# Side-chain replacements in a minibinder against a PBP-family phospholipid-binding protein

One phenylalanine stood apart at this site: it sat on a strand, while all the other site residues lay in loops. The target was a PBP-family phospholipid-binding protein from Pseudomonadota, possibly a single domain of it, and the binder was a 63-residue minibinder. All structures and binding effects described here were computed, not measured.

Target sequence: MSQHGFTLTSPDIVAGASIDARFEFDDFGCGGENRSPVLRWSGAPEGTKSFAVTCYDPDAPTGSGFWHWYVIDLPPGTAELAADAGARGGANLPQGARHIRNDYGQYAWGGMCPPPGDKPHRYVFTVHALSVPRIDVPDDAPAALAGFNVNAHTLTKASFTATYGR

Starting binder: RNASLEWLSKVYAFQVKEAVREGNRAAAEEALRKYRYYQERHPEYLSEEKFQELLELSRRRFQ

Here is the predicted structure of the unmutated complex.
């Protein structure tokens, strides 16, 4: 929880509420649109040289959660990811930004698709303000390696959580 | 039937397919190993036939 005025919001997702079904994955037995929601942030501290943005389901029964979206190397002037910014291959990301492979195996946003009948899963959206302009990891780095490096350079972060079940 | 196990097997099967599409042999082999781990322990839910389909997909791509 940030107490320094760094905040993350979305016009598409109300914190603490259920995420609209249109944000579901479009395969894997789900029928959503698989387009990433709009995310907006403000109040980054002085010294911010890049941002990372993530969407993480800690309730997935993998023993290690499920990374739905992981973006790094967002330029320091960035304050928004527009609708469908998470399109495959980084097509809609700001110049210089890139995806870390999500747990579907794609360089993209991958929408919700929790097991039917589970208690609604949490989806934690986080933005990190980073003290370096780039995270020094290979293009094919797993989320754990990216996360280690992101956390090592995080000045502050902001998050909100929403839920989804089916 | 184990819904979590079935879900995990679908995740790994999907990961094999994506790794093959991207030409990433190491990722495909890792996902196949994870699928096989669960398939061997739960053959009543996870078919050998499905595993062989995924393995063949990978073999065709990476020869």
């Amino acid at each position: 929880m940030s107490q320094h005025g760094f905040t993350l919001t979305s016009p598409d997702i109300v914190a603490g509420a259920s995420i609209d079904a249109r944000f579901e994955f479009d395969d894997f037995g789900c029928g959503g649109e698989n387009r990433s929601p709009v995310l907006r942030w403000s109040g980054a501290p002085e010294g911010t040289k890049s941002f990372a943005v993530t969407c993480y389901d800690p309730d997935a029964p993998t023993g290690s959660g499920f990374w739905h979206w992981y973006v790094i190397d967002l330029p320091p002037g960035t304050a928004e990811l527009a609708a469908d910014a998470g399109a495959r291959g980084g097509a809609n990301l700001p110049q210089g930004a890139r995806h870390i492979r999500n747990d579907y195996g794609q360089y993209a946003w991958g929408g919700m698709c929790p097991p039917p009948g589970d208690k609604p899963h949490r989806y934690v959206f986080t933005v990190h303000a980073l003290s370096v302009p780039r995270i020094d990891v290979p293009d094919d780095a797993p989320a754990a390696l990216a996360g280690f490096n992101v956390n090592a350079h995080t000045l502050t972060k902001a998050s909100f959580t929403a839920t989804y079940g089916r | 039937r184990n819904a979590s196990l079935e879900w995990l097997s679908k995740v790994y099967a999907f990961q094999v397919k994506e790794a093959v599409r991207e030409g990433n042999r190491a990722a495909a082999e890792e996902a196949l190993r994870k699928y096989r781990y669960y398939q061997e322990r739960h053959p009543e839910y996870l078919s050998e036939e499905k595993f062989q389909e995924l393995l063949e997909l990978s073999r065709r791509r990476f020869q």

Each variant was made from, and compared with, the best design so far, called the baseline.

1. F14V, in the binder's first helix, reduced predicted binding. Neither the starting design nor this variant could be placed reliably on the target, so no contact explained the loss.

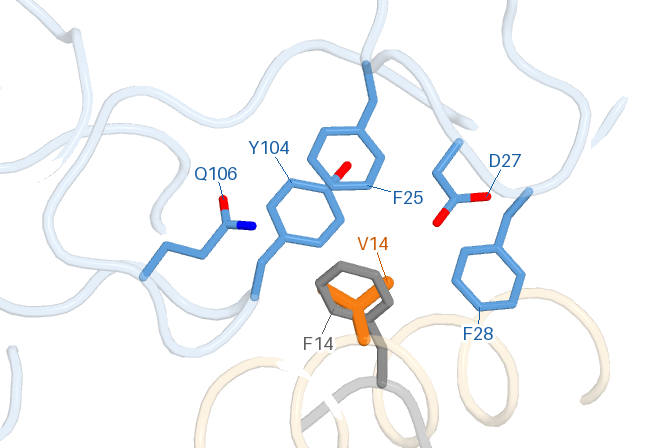
F14V near target F25, D27, F28, Y104 and Q106, with the old side chain gray, the new one orange and target residues blue. Each close-up shows one of several predicted models, with close polar atoms joined by dashes; the text follows the consensus of the predictions, so the two can differ.

2. V11L, on the same helix, improved predicted binding and became the baseline. The binder now took up a defined position, with L11 against target F28, F66 and Y104. Leucine reaches one carbon farther than valine and favors a helix more, and either property may have helped it settle into this aromatic patch.

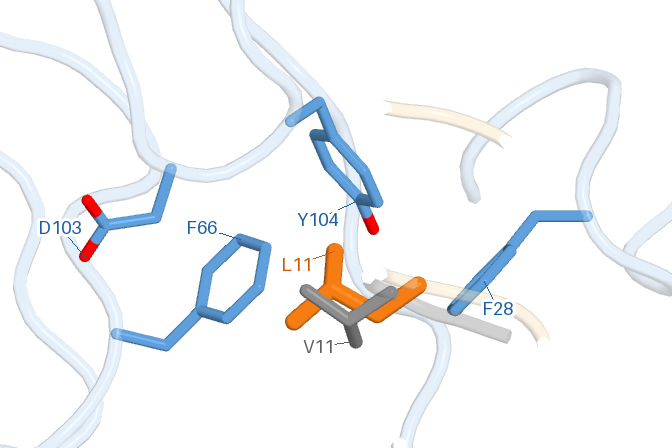
V11L with target F28, F66, D103 and Y104.

3. With S4R, near the start of the first helix, the binder was predicted to bind more tightly, and the replacement was kept. Serine had touched only target P61, whereas arginine also lay against P115 and formed a salt bridge with D118. Its long stem and charged tip seemed well matched to prolines beside a carboxylate. Elsewhere, binder E18 gained a hydrogen bond to target Q106, and binder L11 lost touch with target Y104.

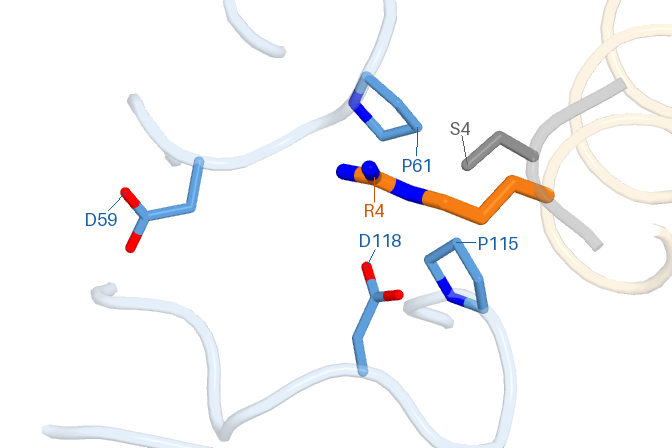
S4R with target D59, P61, P115 and D118.

4. E22N, at the far end of that helix, improved predicted binding and was carried forward. Glutamate had only grazed target R88. Asparagine hydrogen-bonded to the backbone of target G105 and rested against Y107, suggesting that a short, neutral amide fitted this loop better.

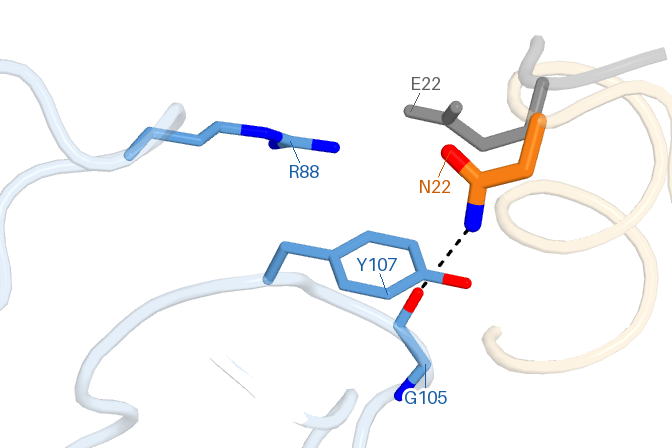
E22N with target R88, G105 and Y107.

5. L11Y sharply reduced predicted binding. Leucine had nestled against target F28 and F66, but with tyrosine the binder no longer had a reliable placement. The larger ring and its hydroxyl were probably hard to accommodate there.

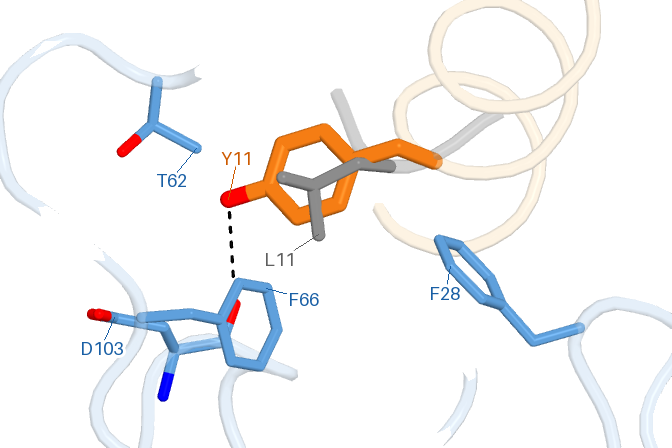
L11Y with target F28, T62, F66 and D103.

6. The L11F variant was predicted to bind much more weakly. Phenylalanine still met target F28 and F66, but binder L8 came away from target T62, and binder E18 lost its hydrogen bond to target Q106. Even without a hydroxyl, the ring appeared bulky enough to disturb the seating of the helix.

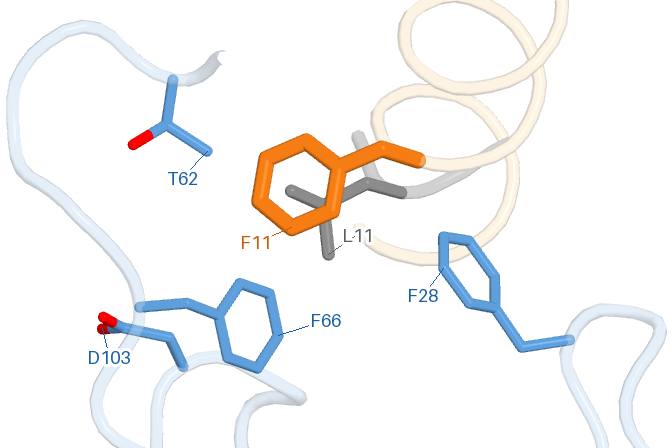
L11F with target F28, T62, F66 and D103.

7. W7F, in the first helix, greatly reduced predicted binding. Tryptophan had contacted target F28, P61, T62, F66 and P115 and hydrogen-bonded to the backbone of C113. Phenylalanine, smaller and without a ring NH, kept only P61, F66 and P115. Binder L11 regained target Y104, but that apparently could not offset the lost packing and hydrogen bond.

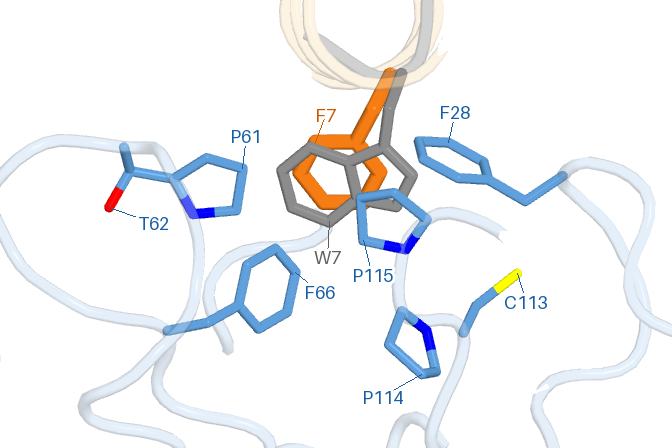
W7F with target F28, P61, T62, F66, C113, P114 and P115.

8. Predicted binding improved with F14M, which joined the baseline. Phenylalanine had lain against target F25 and Y104, and methionine kept both while adding F28. Binder L11 also recovered target Y104, although binder L8 lost target T62. A flexible, unbranched chain may have fitted among the target's rings more easily than another ring did.

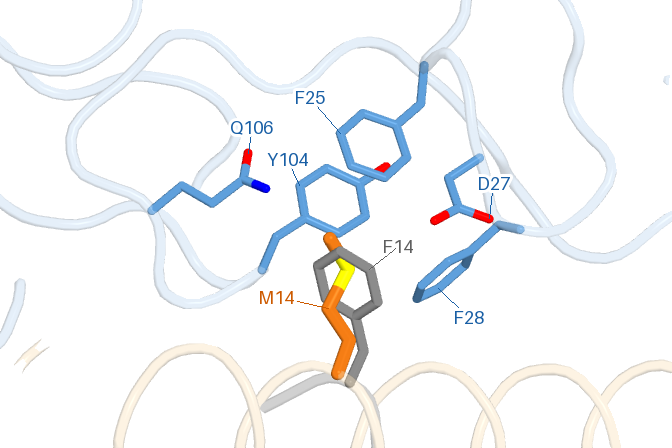
F14M with target F25, D27, F28, Y104 and Q106.

9. A13T in the first helix and A26S in the second together improved predicted binding, and both were retained. Neither position made a lasting contact with the target before or after. The contacts therefore did not explain the gain, and it could not be assigned to either replacement alone.

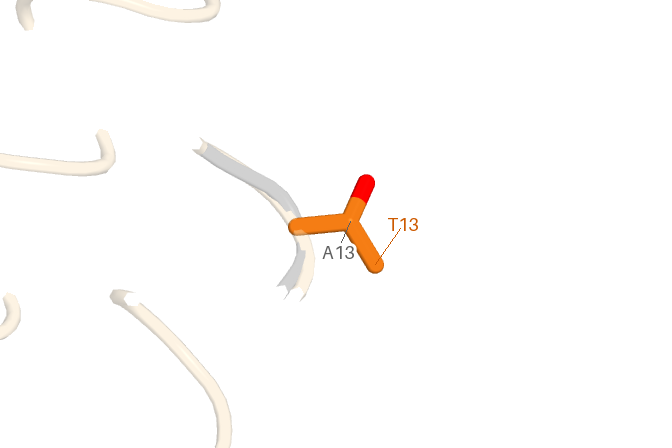
A13T, with no target residue close enough to be drawn.

10. M14Y gave a variant predicted to bind more weakly. Methionine in this baseline touched target F25, D27, F28 and Y104; tyrosine gave up D27 and added a hydrogen bond to Q106. Binder W7 picked up target F28, but binder L11 and N22 lost target Y104 and Y107, respectively. The rigid ring may have cost more along the helix than its new bond returned.

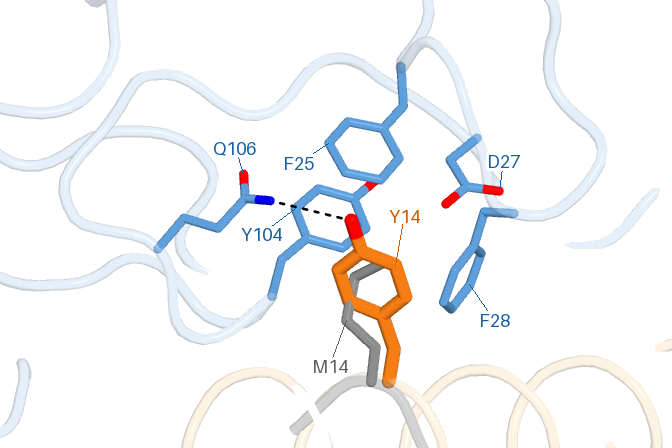
M14Y with target F25, D27, F28, Y104 and Q106.

11. L11F, tried again on the newer baseline, strongly reduced predicted binding. Where leucine had contacted target F28, F66 and Y104, phenylalanine left the binder without a dependable docking position. Having methionine nearby at binder position 14 had apparently not made room for a ring.

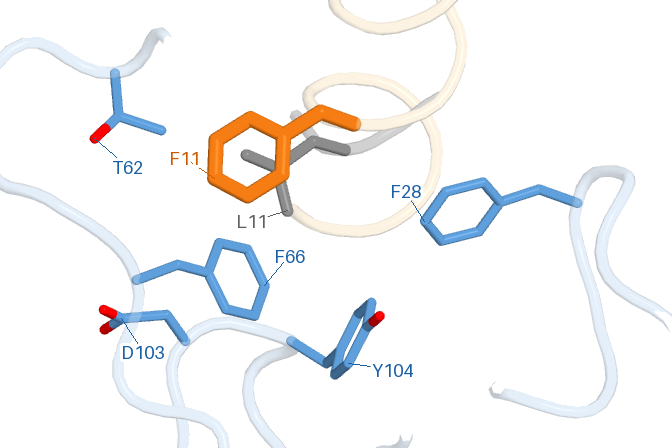
L11F with target F28, T62, F66, D103 and Y104.

12. Predicted binding was reduced by N22R. Arginine stayed against target Y107 but lacked asparagine's hydrogen bond to the G105 backbone. Target R88 also lost both its salt bridge with binder E18 and its proximity to binder R21. The long, charged side chain seemed a poorer fit to this loop.

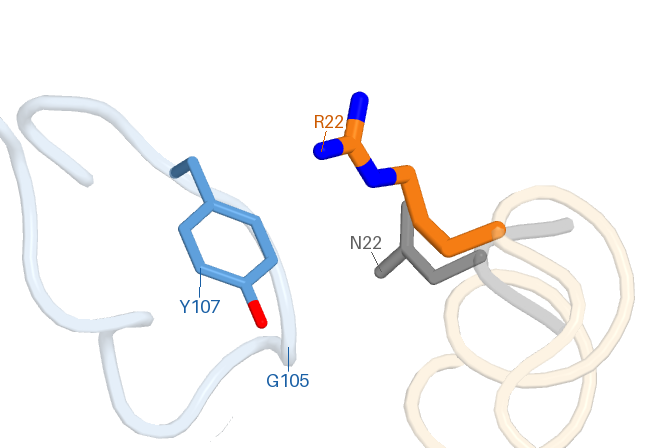
N22R with target G105 and Y107.

13. N22Q, combined with K34D in the second helix, reduced predicted binding. Glutamine preserved the contacts with target G105 and Y107, and binder position 34 had no stable target contact in either form. The salt bridge from binder E18 to target R88 disappeared, but the effect of the longer amide could not be separated from that of the charge reversal.

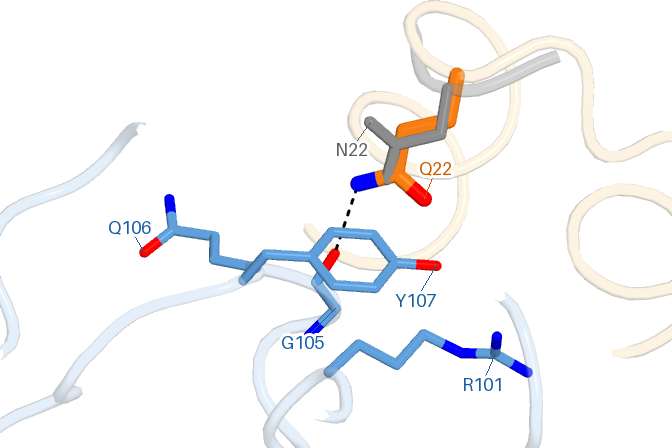
N22Q with target R101, G105, Q106 and Y107.

14. With E18L, in the first helix, the binder was predicted to bind far more weakly. Leucine still lay against target G105 and Q106 but could form neither the hydrogen bond to Q106 nor the salt bridge with R88. Binder N22 also lost target G105 and Y107, while binder L8 regained target T62 and binder R21 left the vicinity of target R88. Glutamate's polar contacts probably helped hold this whole end of the helix against the loop.

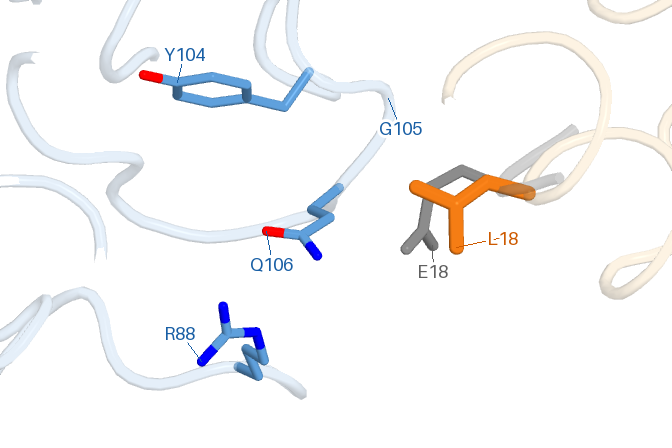
E18L with target R88, Y104, G105 and Q106.

15. The pair R4E and M14S greatly reduced predicted binding. Glutamate kept contact with target P61 and P115 but put a negative charge beside D118, where the salt bridge had been. Serine touched target F28 and hydrogen-bonded to the Y104 backbone, but gave up methionine's other packing. Binder L11 lost target F28 and Y104, and binder N22 lost its bond to target G105. Charge repulsion and lost hydrophobic contact could both have contributed.

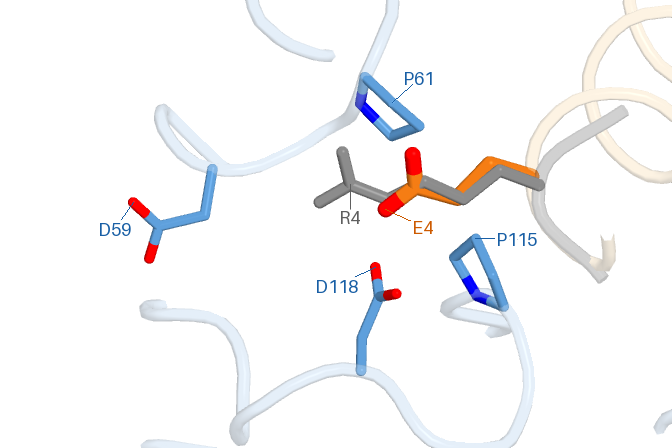
R4E with target D59, P61, P115 and D118.

16. R4M cut predicted binding steeply. Methionine retained target P61 but lost P115 and could not pair with D118. A long, flexible chain without a positive tip appeared insufficient here.

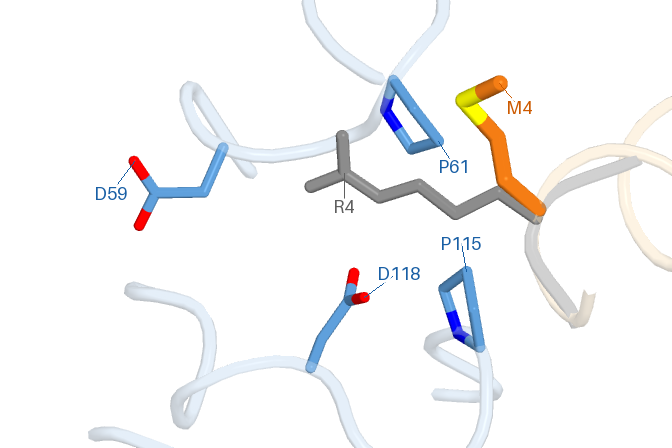
R4M with target D59, P61, P115 and D118.

17. The R4F variant was predicted to bind much more weakly. Aromatic rings often stack well on proline, yet phenylalanine reached only target P61. As with methionine, the P115 contact and D118 salt bridge were gone, which suggested that arginine's reach and charge both mattered.

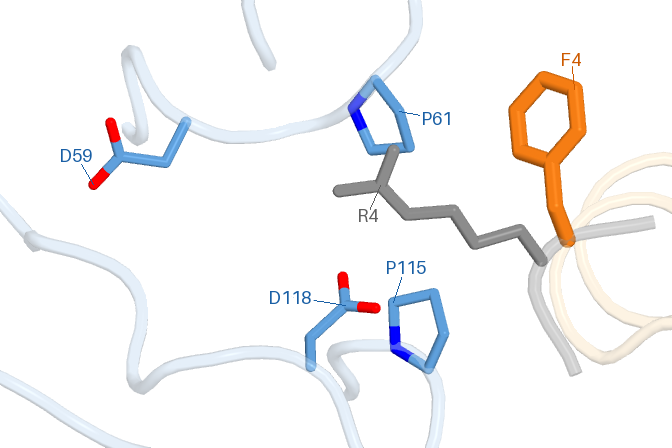
R4F with target D59, P61, P115 and D118.

18. R21K, in the first helix, left predicted binding essentially unchanged, and the baseline kept arginine. R21 had sat close to the like-charged target R88, whereas lysine made no persistent target contact. The salt bridge between binder E18 and target R88 was lost as well. The two effects may have cancelled, or neither may have counted for much.

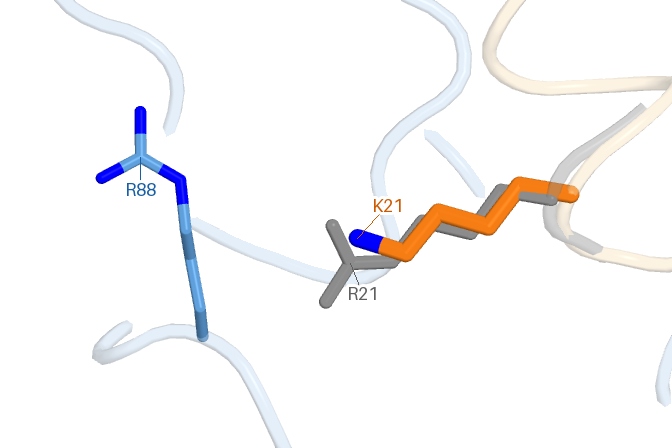
R21K with target R88.

19. W7R and L11H together severely reduced predicted binding, and the binder could no longer be placed with confidence. Tryptophan had contacted target P61, T62, F66, P115 and the C113 backbone, while leucine had met F28, F66 and Y104. More polar side chains probably suited this largely hydrophobic surface poorly, though their separate shares were unknown.

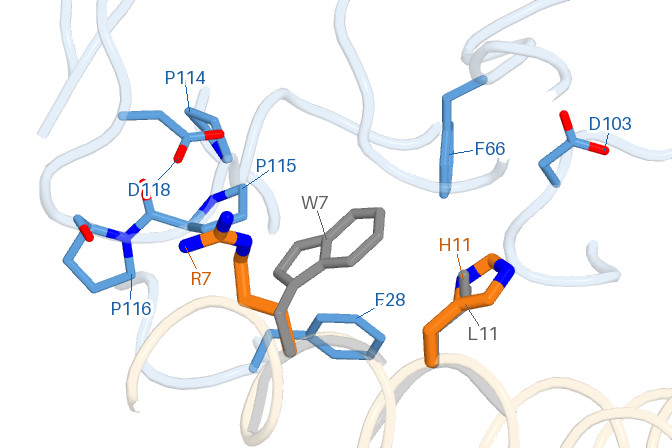
W7R and L11H, laid onto the earlier design's pose, with target F28, F66, D103, P114, P115, P116 and D118.

The best design overall was variant 9, carrying S4R, V11L, A13T, F14M, E22N and A26S. It was predicted to bind far more tightly than the start, with a confidently modelled interface.

Final binder: RNARLEWLSKLYTMQVKEAVRNGNRSAAEEALRKYRYYQERHPEYLSEEKFQELLELSRRRFQ

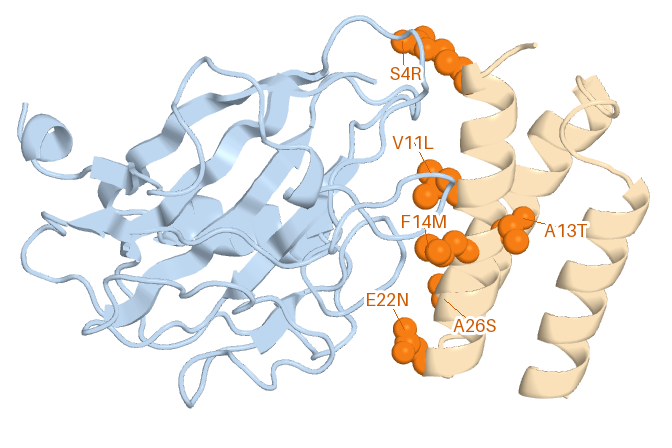
The whole final complex, with the target pale blue, the binder pale orange and the side chains that differ from the start as orange spheres.

Against this target, the predictions favored one binding helix with a hydrophobic middle and polar contacts at both ends. In the middle, they favored tryptophan at binder position 7, for broad packing around target F66 and a hydrogen bond to the C113 backbone. Leucine at 11 and flexible methionine at 14 suited the cluster of target F25, F28, F66 and Y104. Binder K10 also touched target F28, and binder Q15 hydrogen-bonded to the target D103 backbone, though neither was varied.

At one end, the predictions favored arginine at binder position 4, lying along target P61 and P115 and pairing with D118. At the other, they favored glutamate at 18, bonded to target Q106 and R88, and asparagine at 22, against target G105 and Y107. Position 21 accepted lysine or arginine. They disfavored an uncharged side chain at 4, a smaller ring at 7, valine or an aromatic ring at 11 or 14, leucine at 18, and arginine or glutamate at 22.